Changing a nanobody's interface with a sterol-binding protein

The target is a sterol-binding protein from Gammaproteobacteria.

Target sequence: MTTQELIDALIPAVDKFGGFPSSVKFKIGDASVIHVHNKEVVAEDKDASCTITMSLDTMKEIMAGETDAMSAVMEGDVEVEGDTSVAVSVQGLF

Starting nanobody, numbered sequentially along the chain: QVQLQESGGGLVQPGGSLRLSCAASGFTIGDHDMYWVRQAPEKGLEWVSTILGYTGDTYYKDSVKGRFTVSRDNAKNTLYLQMNSLKPEDAAQYYCAAFIKEGKPHKAYRGQGTQVTVSS

Here is the predicted structure of the unmutated complex.
Amino acid sequence: MTTQELIDALIPAVDKFGGFPSSVKFKIGDASVIHVHNKEVVAEDKDASCTITMSLDTMKEIMAGETDAMSAVMEGDVEVEGDTSVAVSVQGLF
Amino acid sequence: QVQLQESGGGLVQPGGSLRLSCAASGFTIGDHDMYWVRQAPEKGLEWVSTILGYTGDTYYKDSVKGRFTVSRDNAKNTLYLQMNSLKPEDAAQYYCAAFIKEGKPHKAYRGQGTQVTVSS
């Protein structure tokens, strides 16, 4: 999946969720960096309250409902830096 | 040194109740988000519940919502999970966990777990 395909999937999910008042940065695979603040989803590497790092395969598993974000964090498949309470909110995104 | 010790597991009938405890040392639980996770045989770790350190807000996996309650006693530095209306699918090794800031990324700590068995 390309960065734009990830953004296209995230936009409706973030909108349905209600947005992120604390900013979140997703680092997915080798090249995709996606910043989310409120309902704005952009391909920018800028500061965020929480940075969430995972492989593309892990992101696909979460989007497909094969695992959840917090379970992936506990297994070490998702790394969290910064405000970890924001990561719990991401559990509700998918 | 950070340590987590779970206790309170056991054998219970369906519909029964158990209260799990997680005694923490080496850090103050009230300053950290605390988690309950579980693992059934031949399955991956499954998140169960979270209590946020600063706000005290609680979150639950949908399948346990309304049956499980996470709480803490900061004076005893102990996390609790009250489990009511237990079902066979709740049987697992239960662990408490915390992320402790020791660098980037945060390091996850968990205890040895306590076994919950649900059988008629």

Every structure and outcome here is a computed prediction, not a laboratory measurement.

1. The Y35R variant shows a loss in predicted binding relative to the starting design, our initial reference. In CDR1, the binder's Y35 rests against the target's M70, M74 and V88, whereas the arginine variant cannot be placed reliably. A positive charge probably suits this hydrophobic patch less well than an aromatic ring does.

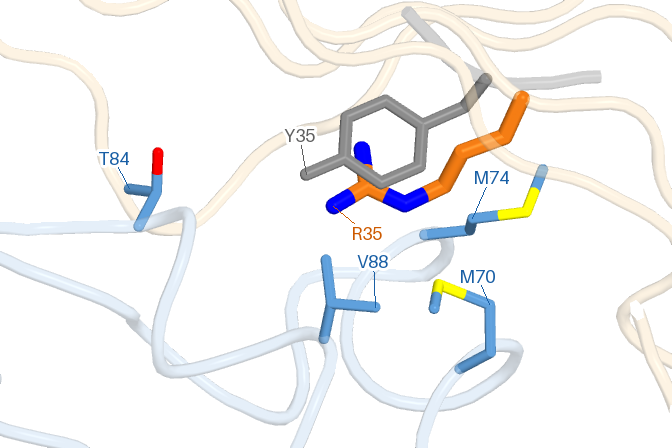
Y35R beside target M70, M74, T84 and V88, with the old side chain gray, the new one orange and target residues blue. The close-ups each come from a single predicted structure, whose polar contacts are dashed; the description keeps to bonds found in a majority of the models.

2. Consider K104R/P105N, which lowers predicted affinity. In the reference, these CDR3 residues touch the target's strand residues E81 and E79, respectively; the variant yields no dependable complex. Arginine keeps the positive charge, while asparagine gives up proline's rigidity and nonpolar surface, but either change could be responsible.

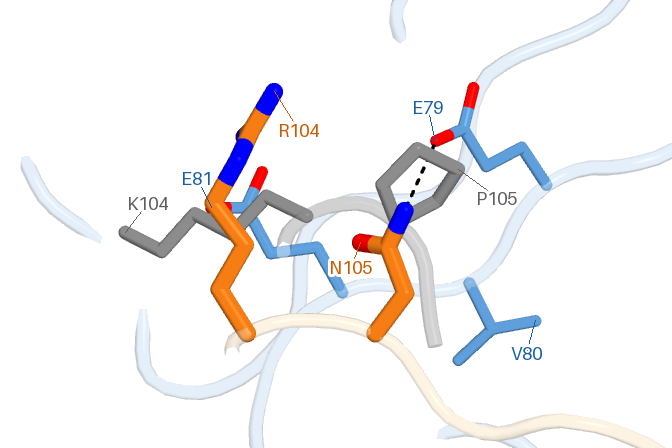
K104R/P105N beside target E79, V80 and E81.

3. When H106W is introduced, predicted binding holds about steady, and the reference stays. The binder's H106, in CDR3, hydrogen-bonds to the backbone of target G82 and lies against T84. Tryptophan loses that bond but covers target E81, G82 and T84, so broader packing may compensate.

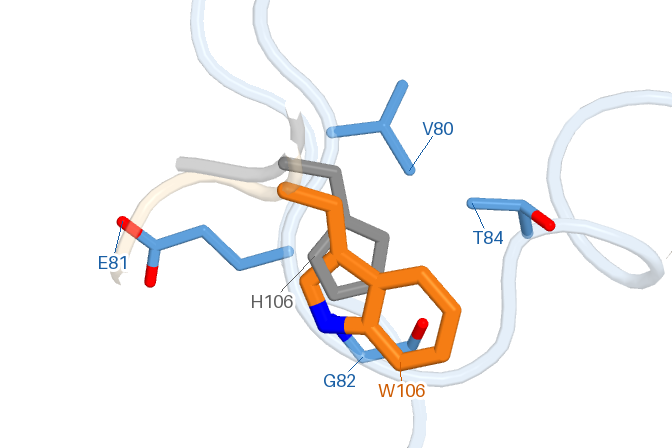
H106W beside target V80, E81, G82 and T84.

4. For F99L/P105V, the result is a large gain in predicted binding, and this variant becomes the reference. Within CDR3, L99 reaches the target's helix residues V73 and M74, where phenylalanine met only V73. Binder V105 keeps the contact with target E79 and adds E81, while binder H106 gains a hydrogen bond between its own backbone and that of target V80. Valine favors extended conformations and may help the loop pair with the target strand, although neither change can be credited alone.

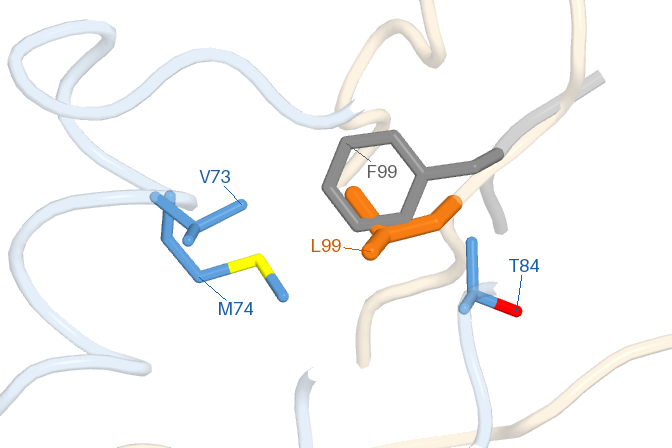
F99L beside target V73, M74 and T84.

5. Consider L99I: predicted affinity falls far below the reference. Leucine sits against target V73 and M74, but the isoleucine variant has no trustworthy placement. The two side chains are similarly hydrophobic and equal in mass, which suggests that shape matters here, since isoleucine branches closer to the backbone.

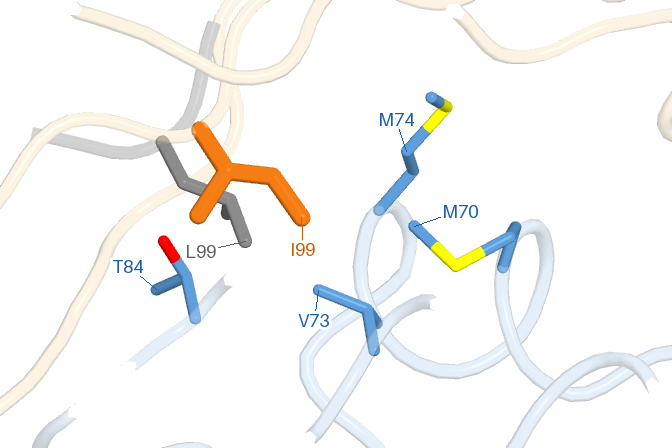
L99I beside target M70, V73, M74 and T84.

6. When A108W is introduced, predicted binding declines sharply. The small CDR3 alanine already touches target M74, so there may be no room for an indole ring. The variant's modelled complex is too uncertain to confirm this.

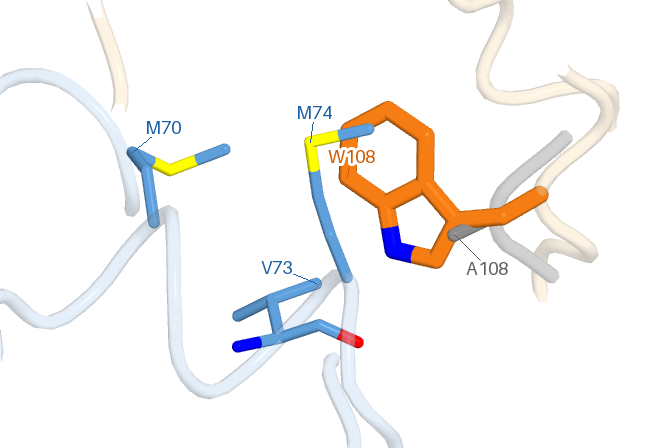
A108W beside target M70, V73 and M74.

7. The Y59M variant is roughly level with the reference in predicted binding and is not carried forward. Either side chain at this CDR2 position meets target V88, and in the variant the binder's Y35 and T50 also settle against that valine. Nonpolar contact seems sufficient here, without tyrosine's ring or hydroxyl.

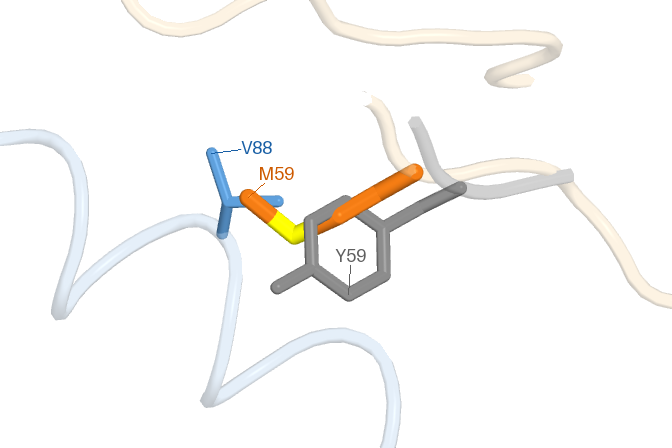
Y59M beside target V88.

8. Take Y59W/L99N, which greatly lowers predicted affinity. In the reference, binder Y59 touches target V88 and binder L99 touches target V73 and M74; no reliable arrangement emerges for the variant. A polar amide facing nonpolar side chains is a plausible cost, as is the larger ring in CDR2, and the two cannot be separated.

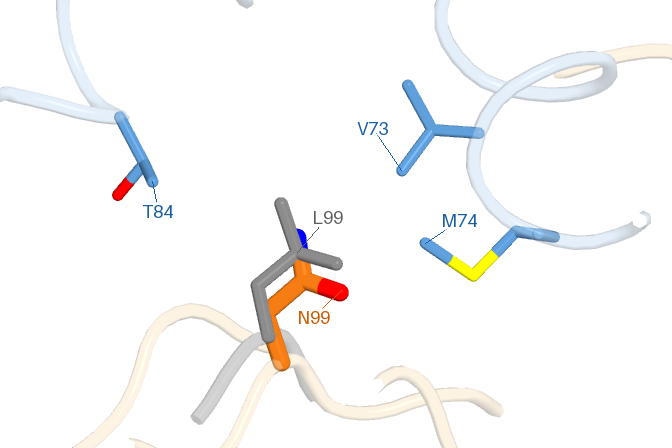
L99N beside target V73, M74 and T84.

9. With A97I in the reference, predicted binding declines steeply. This position at the base of CDR3 contacts target M74 before and after, and binder L45 and R110 now reach that methionine too. However, binder Y35 loses target M74, binder L45 loses target E75, and binder W47 loses its backbone hydrogen bond to target D68. The added bulk probably shifts the surrounding interface, showing that new contacts need not mean a better fit.

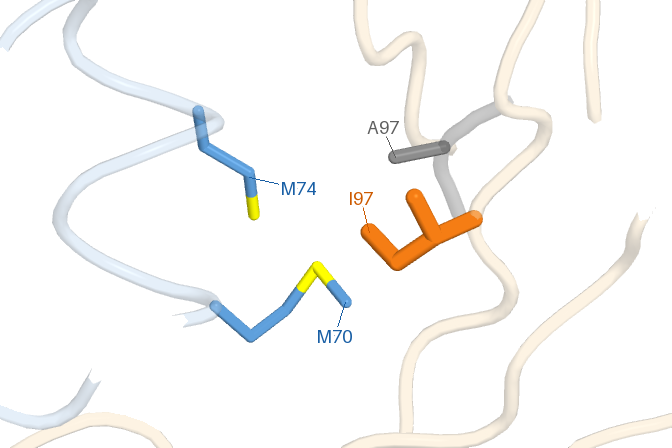
A97I beside target M70 and M74.

10. For T50F, the prediction is a loss of binding relative to the reference. The CDR2 threonine only grazes target V88, while phenylalanine makes fuller contact. The backbone hydrogen bond from binder W47 to target D68 again disappears, suggesting that the ring is accommodated at the expense of the nearby framework.

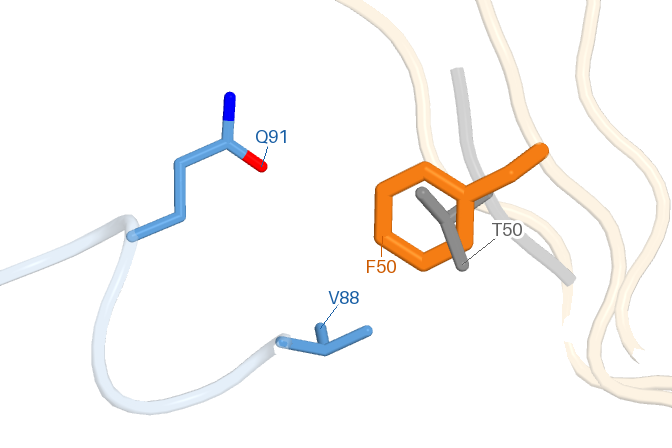
T50F beside target V88 and Q91.

11. Consider Y35N/L99I, whose predicted affinity is far lower than the reference's. Binder Y35 lies against target M70 and M74, which the shorter, polar asparagine hardly reaches. Isoleucine retains leucine's contacts with target V73 and M74. Because L99I alone already causes a large drop, the cost of removing the tyrosine remains unclear.

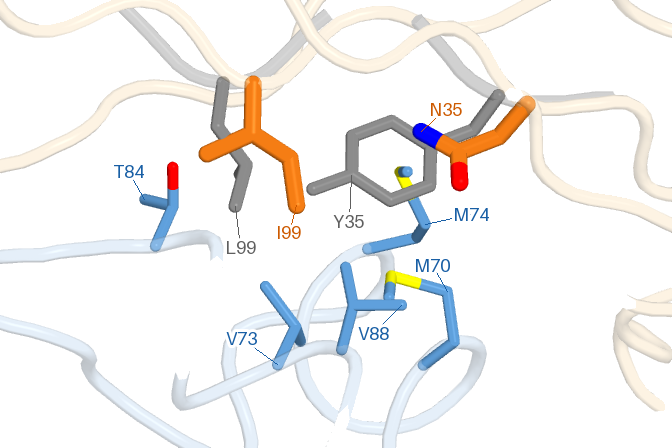
Y35N/L99I beside target M70, V73, M74, T84 and V88.

12. When D33R/L99Y is introduced, predicted binding weakens greatly. In the reference, D33 in CDR1 hydrogen-bonds to target T84, and binder L99 meets target V73 and M74. The variant cannot be positioned with confidence. Both replacements are larger and one reverses a charge, so crowding or electrostatics could contribute.

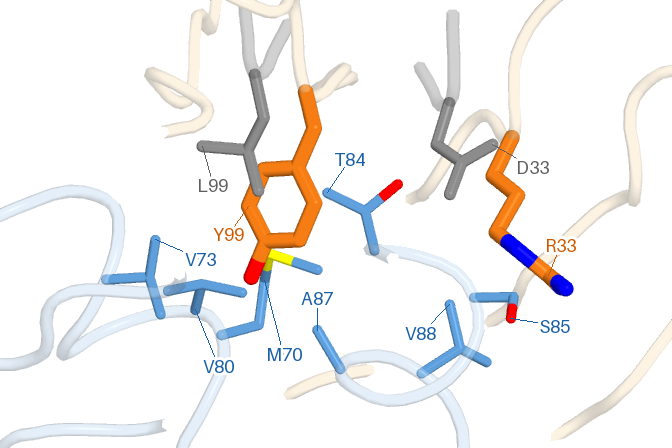
D33R/L99Y among target residues including M70, V73, T84 and V88.

13. The A108P variant brings a gain in predicted binding and becomes the reference, retaining F99L/P105V. Alanine and proline both touch target M74, so the contacts alone do not explain the gain. Proline's compact ring may fit snugly while holding CDR3 in a suitable conformation.

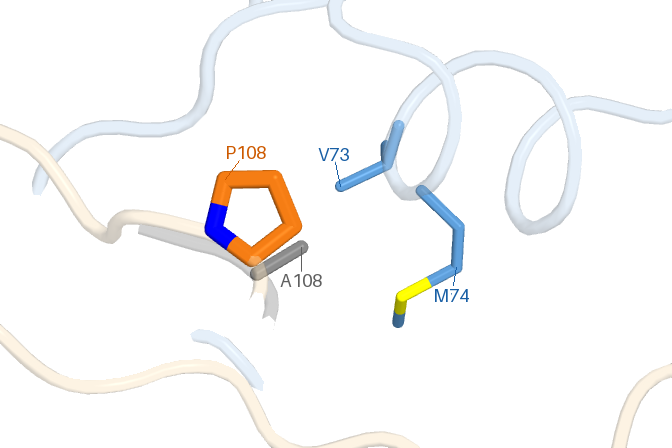
A108P beside target V73 and M74.

14. Take L52H/H106Q: relative to the reference, predicted affinity is lowered. Position 52 in CDR2 still touches target S85. Binder Q106 preserves the hydrogen bonds to the backbones of target V80 and G82 but no longer touches E81. Elsewhere, binder L99 gains contact with target T84, and binder K104 forms a backbone-to-backbone hydrogen bond with target G82. These additions apparently fail to offset the loss of the E81 contact, the hydrophobic leucine, or both.

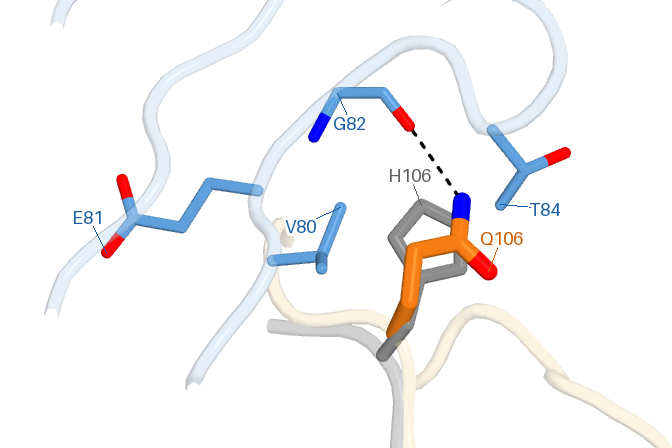
H106Q beside target V80, E81, G82 and T84.

15. When Y35L/P108I enters the reference, predicted binding drops sharply. Binder L35 reaches target M70 but, unlike tyrosine, misses M74. Binder I108 keeps proline's contact with that methionine, and binder V37 gains one. Meanwhile, target S71 loses its contact with binder L45 and its backbone hydrogen bond from binder E46, and binder L99 parts from target V73. Together, the changes seem to reseat the nanobody less favorably on this helix.

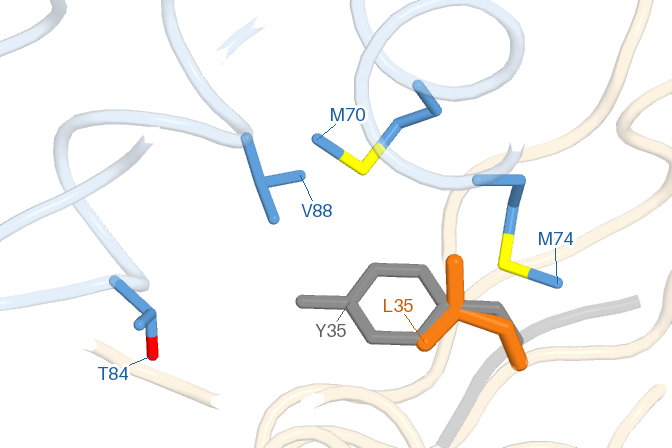
Y35L beside target M70, M74, T84 and V88.

16. For D33L, the result is a gain in predicted binding, making this variant the reference. Aspartate's hydrogen bond to target T84 gives way to leucine packing against T84 and V88. Binder Y35 gains a hydrogen bond to the backbone of target M70, and binder L45 and R110 reach target M74. In exchange, binder L45, A97 and L99 lose contact with target S71, M74 and V73, respectively. A likely explanation is that this largely nonpolar surface accepts leucine more readily than a charged group, which must shed water to bind.

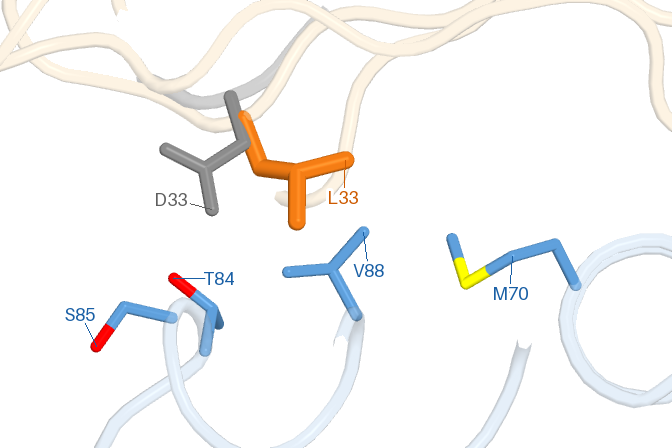
D33L beside target M70, T84, S85 and V88.

17. Consider H106Y, which lowers predicted affinity relative to the reference. Tyrosine keeps the hydrogen bonds to the backbones of target V80 and G82, along with packing against V80 and T84, but loses contact with E81. The glutamine variant also loses that contact, whereas the tolerated tryptophan has it. This suggests that it matters, although each comparison uses a different reference.

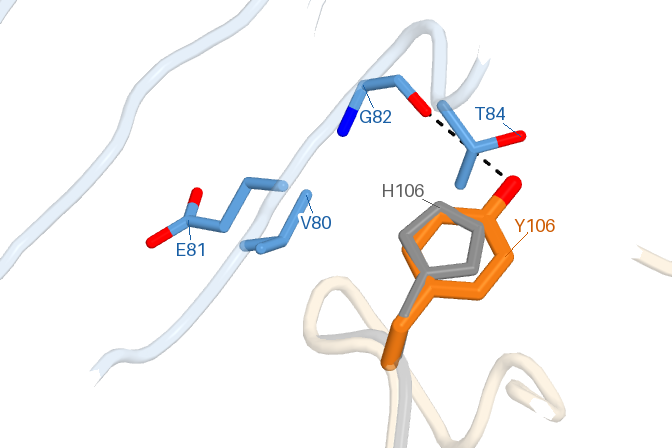
H106Y beside target V80, E81, G82 and T84.

The best design overall carries D33L/F99L/P105V/A108P. It is predicted to bind far better than the starting nanobody, and its interface is modelled with confidence.

Final sequence: QVQLQESGGGLVQPGGSLRLSCAASGFTIGDHLMYWVRQAPEKGLEWVSTILGYTGDTYYKDSVKGRFTVSRDNAKNTLYLQMNSLKPEDAAQYYCAALIKEGKVHKPYRGQGTQVTVSS

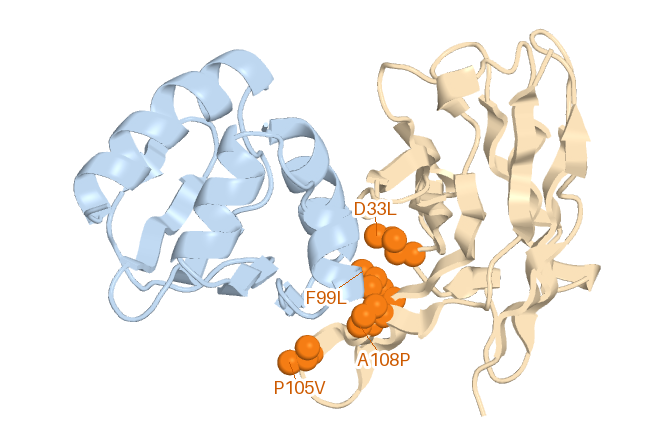
The whole final complex, with the target pale blue, the binder pale orange and the D33L/F99L/P105V/A108P side chains as orange spheres.

Against this target, the predictions favor well-fitted hydrophobic side chains facing the helices. The binder's aromatic Y35 covers target M70 and M74, and its compact P108 meets V73 and M74. Binder L33, L52 and Y59 cover the stretch containing target T84, S85 and V88, with methionine tolerated at position 59. Leucine is favored at binder position 99, even though it is not among the final direct contacts.

Along the target's strand, the favored arrangement has binder V105 against E79 and E81, a choice tested only alongside F99L. Binder H106 combines hydrogen bonds to the target's V80 and G82 backbones with packing against E81. The framework contributes too: binder L45, E46 and W47 make backbone hydrogen bonds to target S71, with another from W47 to target D68, while binder L45 and R110 touch target M74.

The predictions argue against bulky replacements at binder positions 50, 97 and 108, arginine at 35, isoleucine at 99 and tyrosine at 106. Smaller residues at 35 and polar ones at 99 also fare poorly, though only in paired changes. Above all, they favor added packing that leaves the existing backbone hydrogen bonds intact.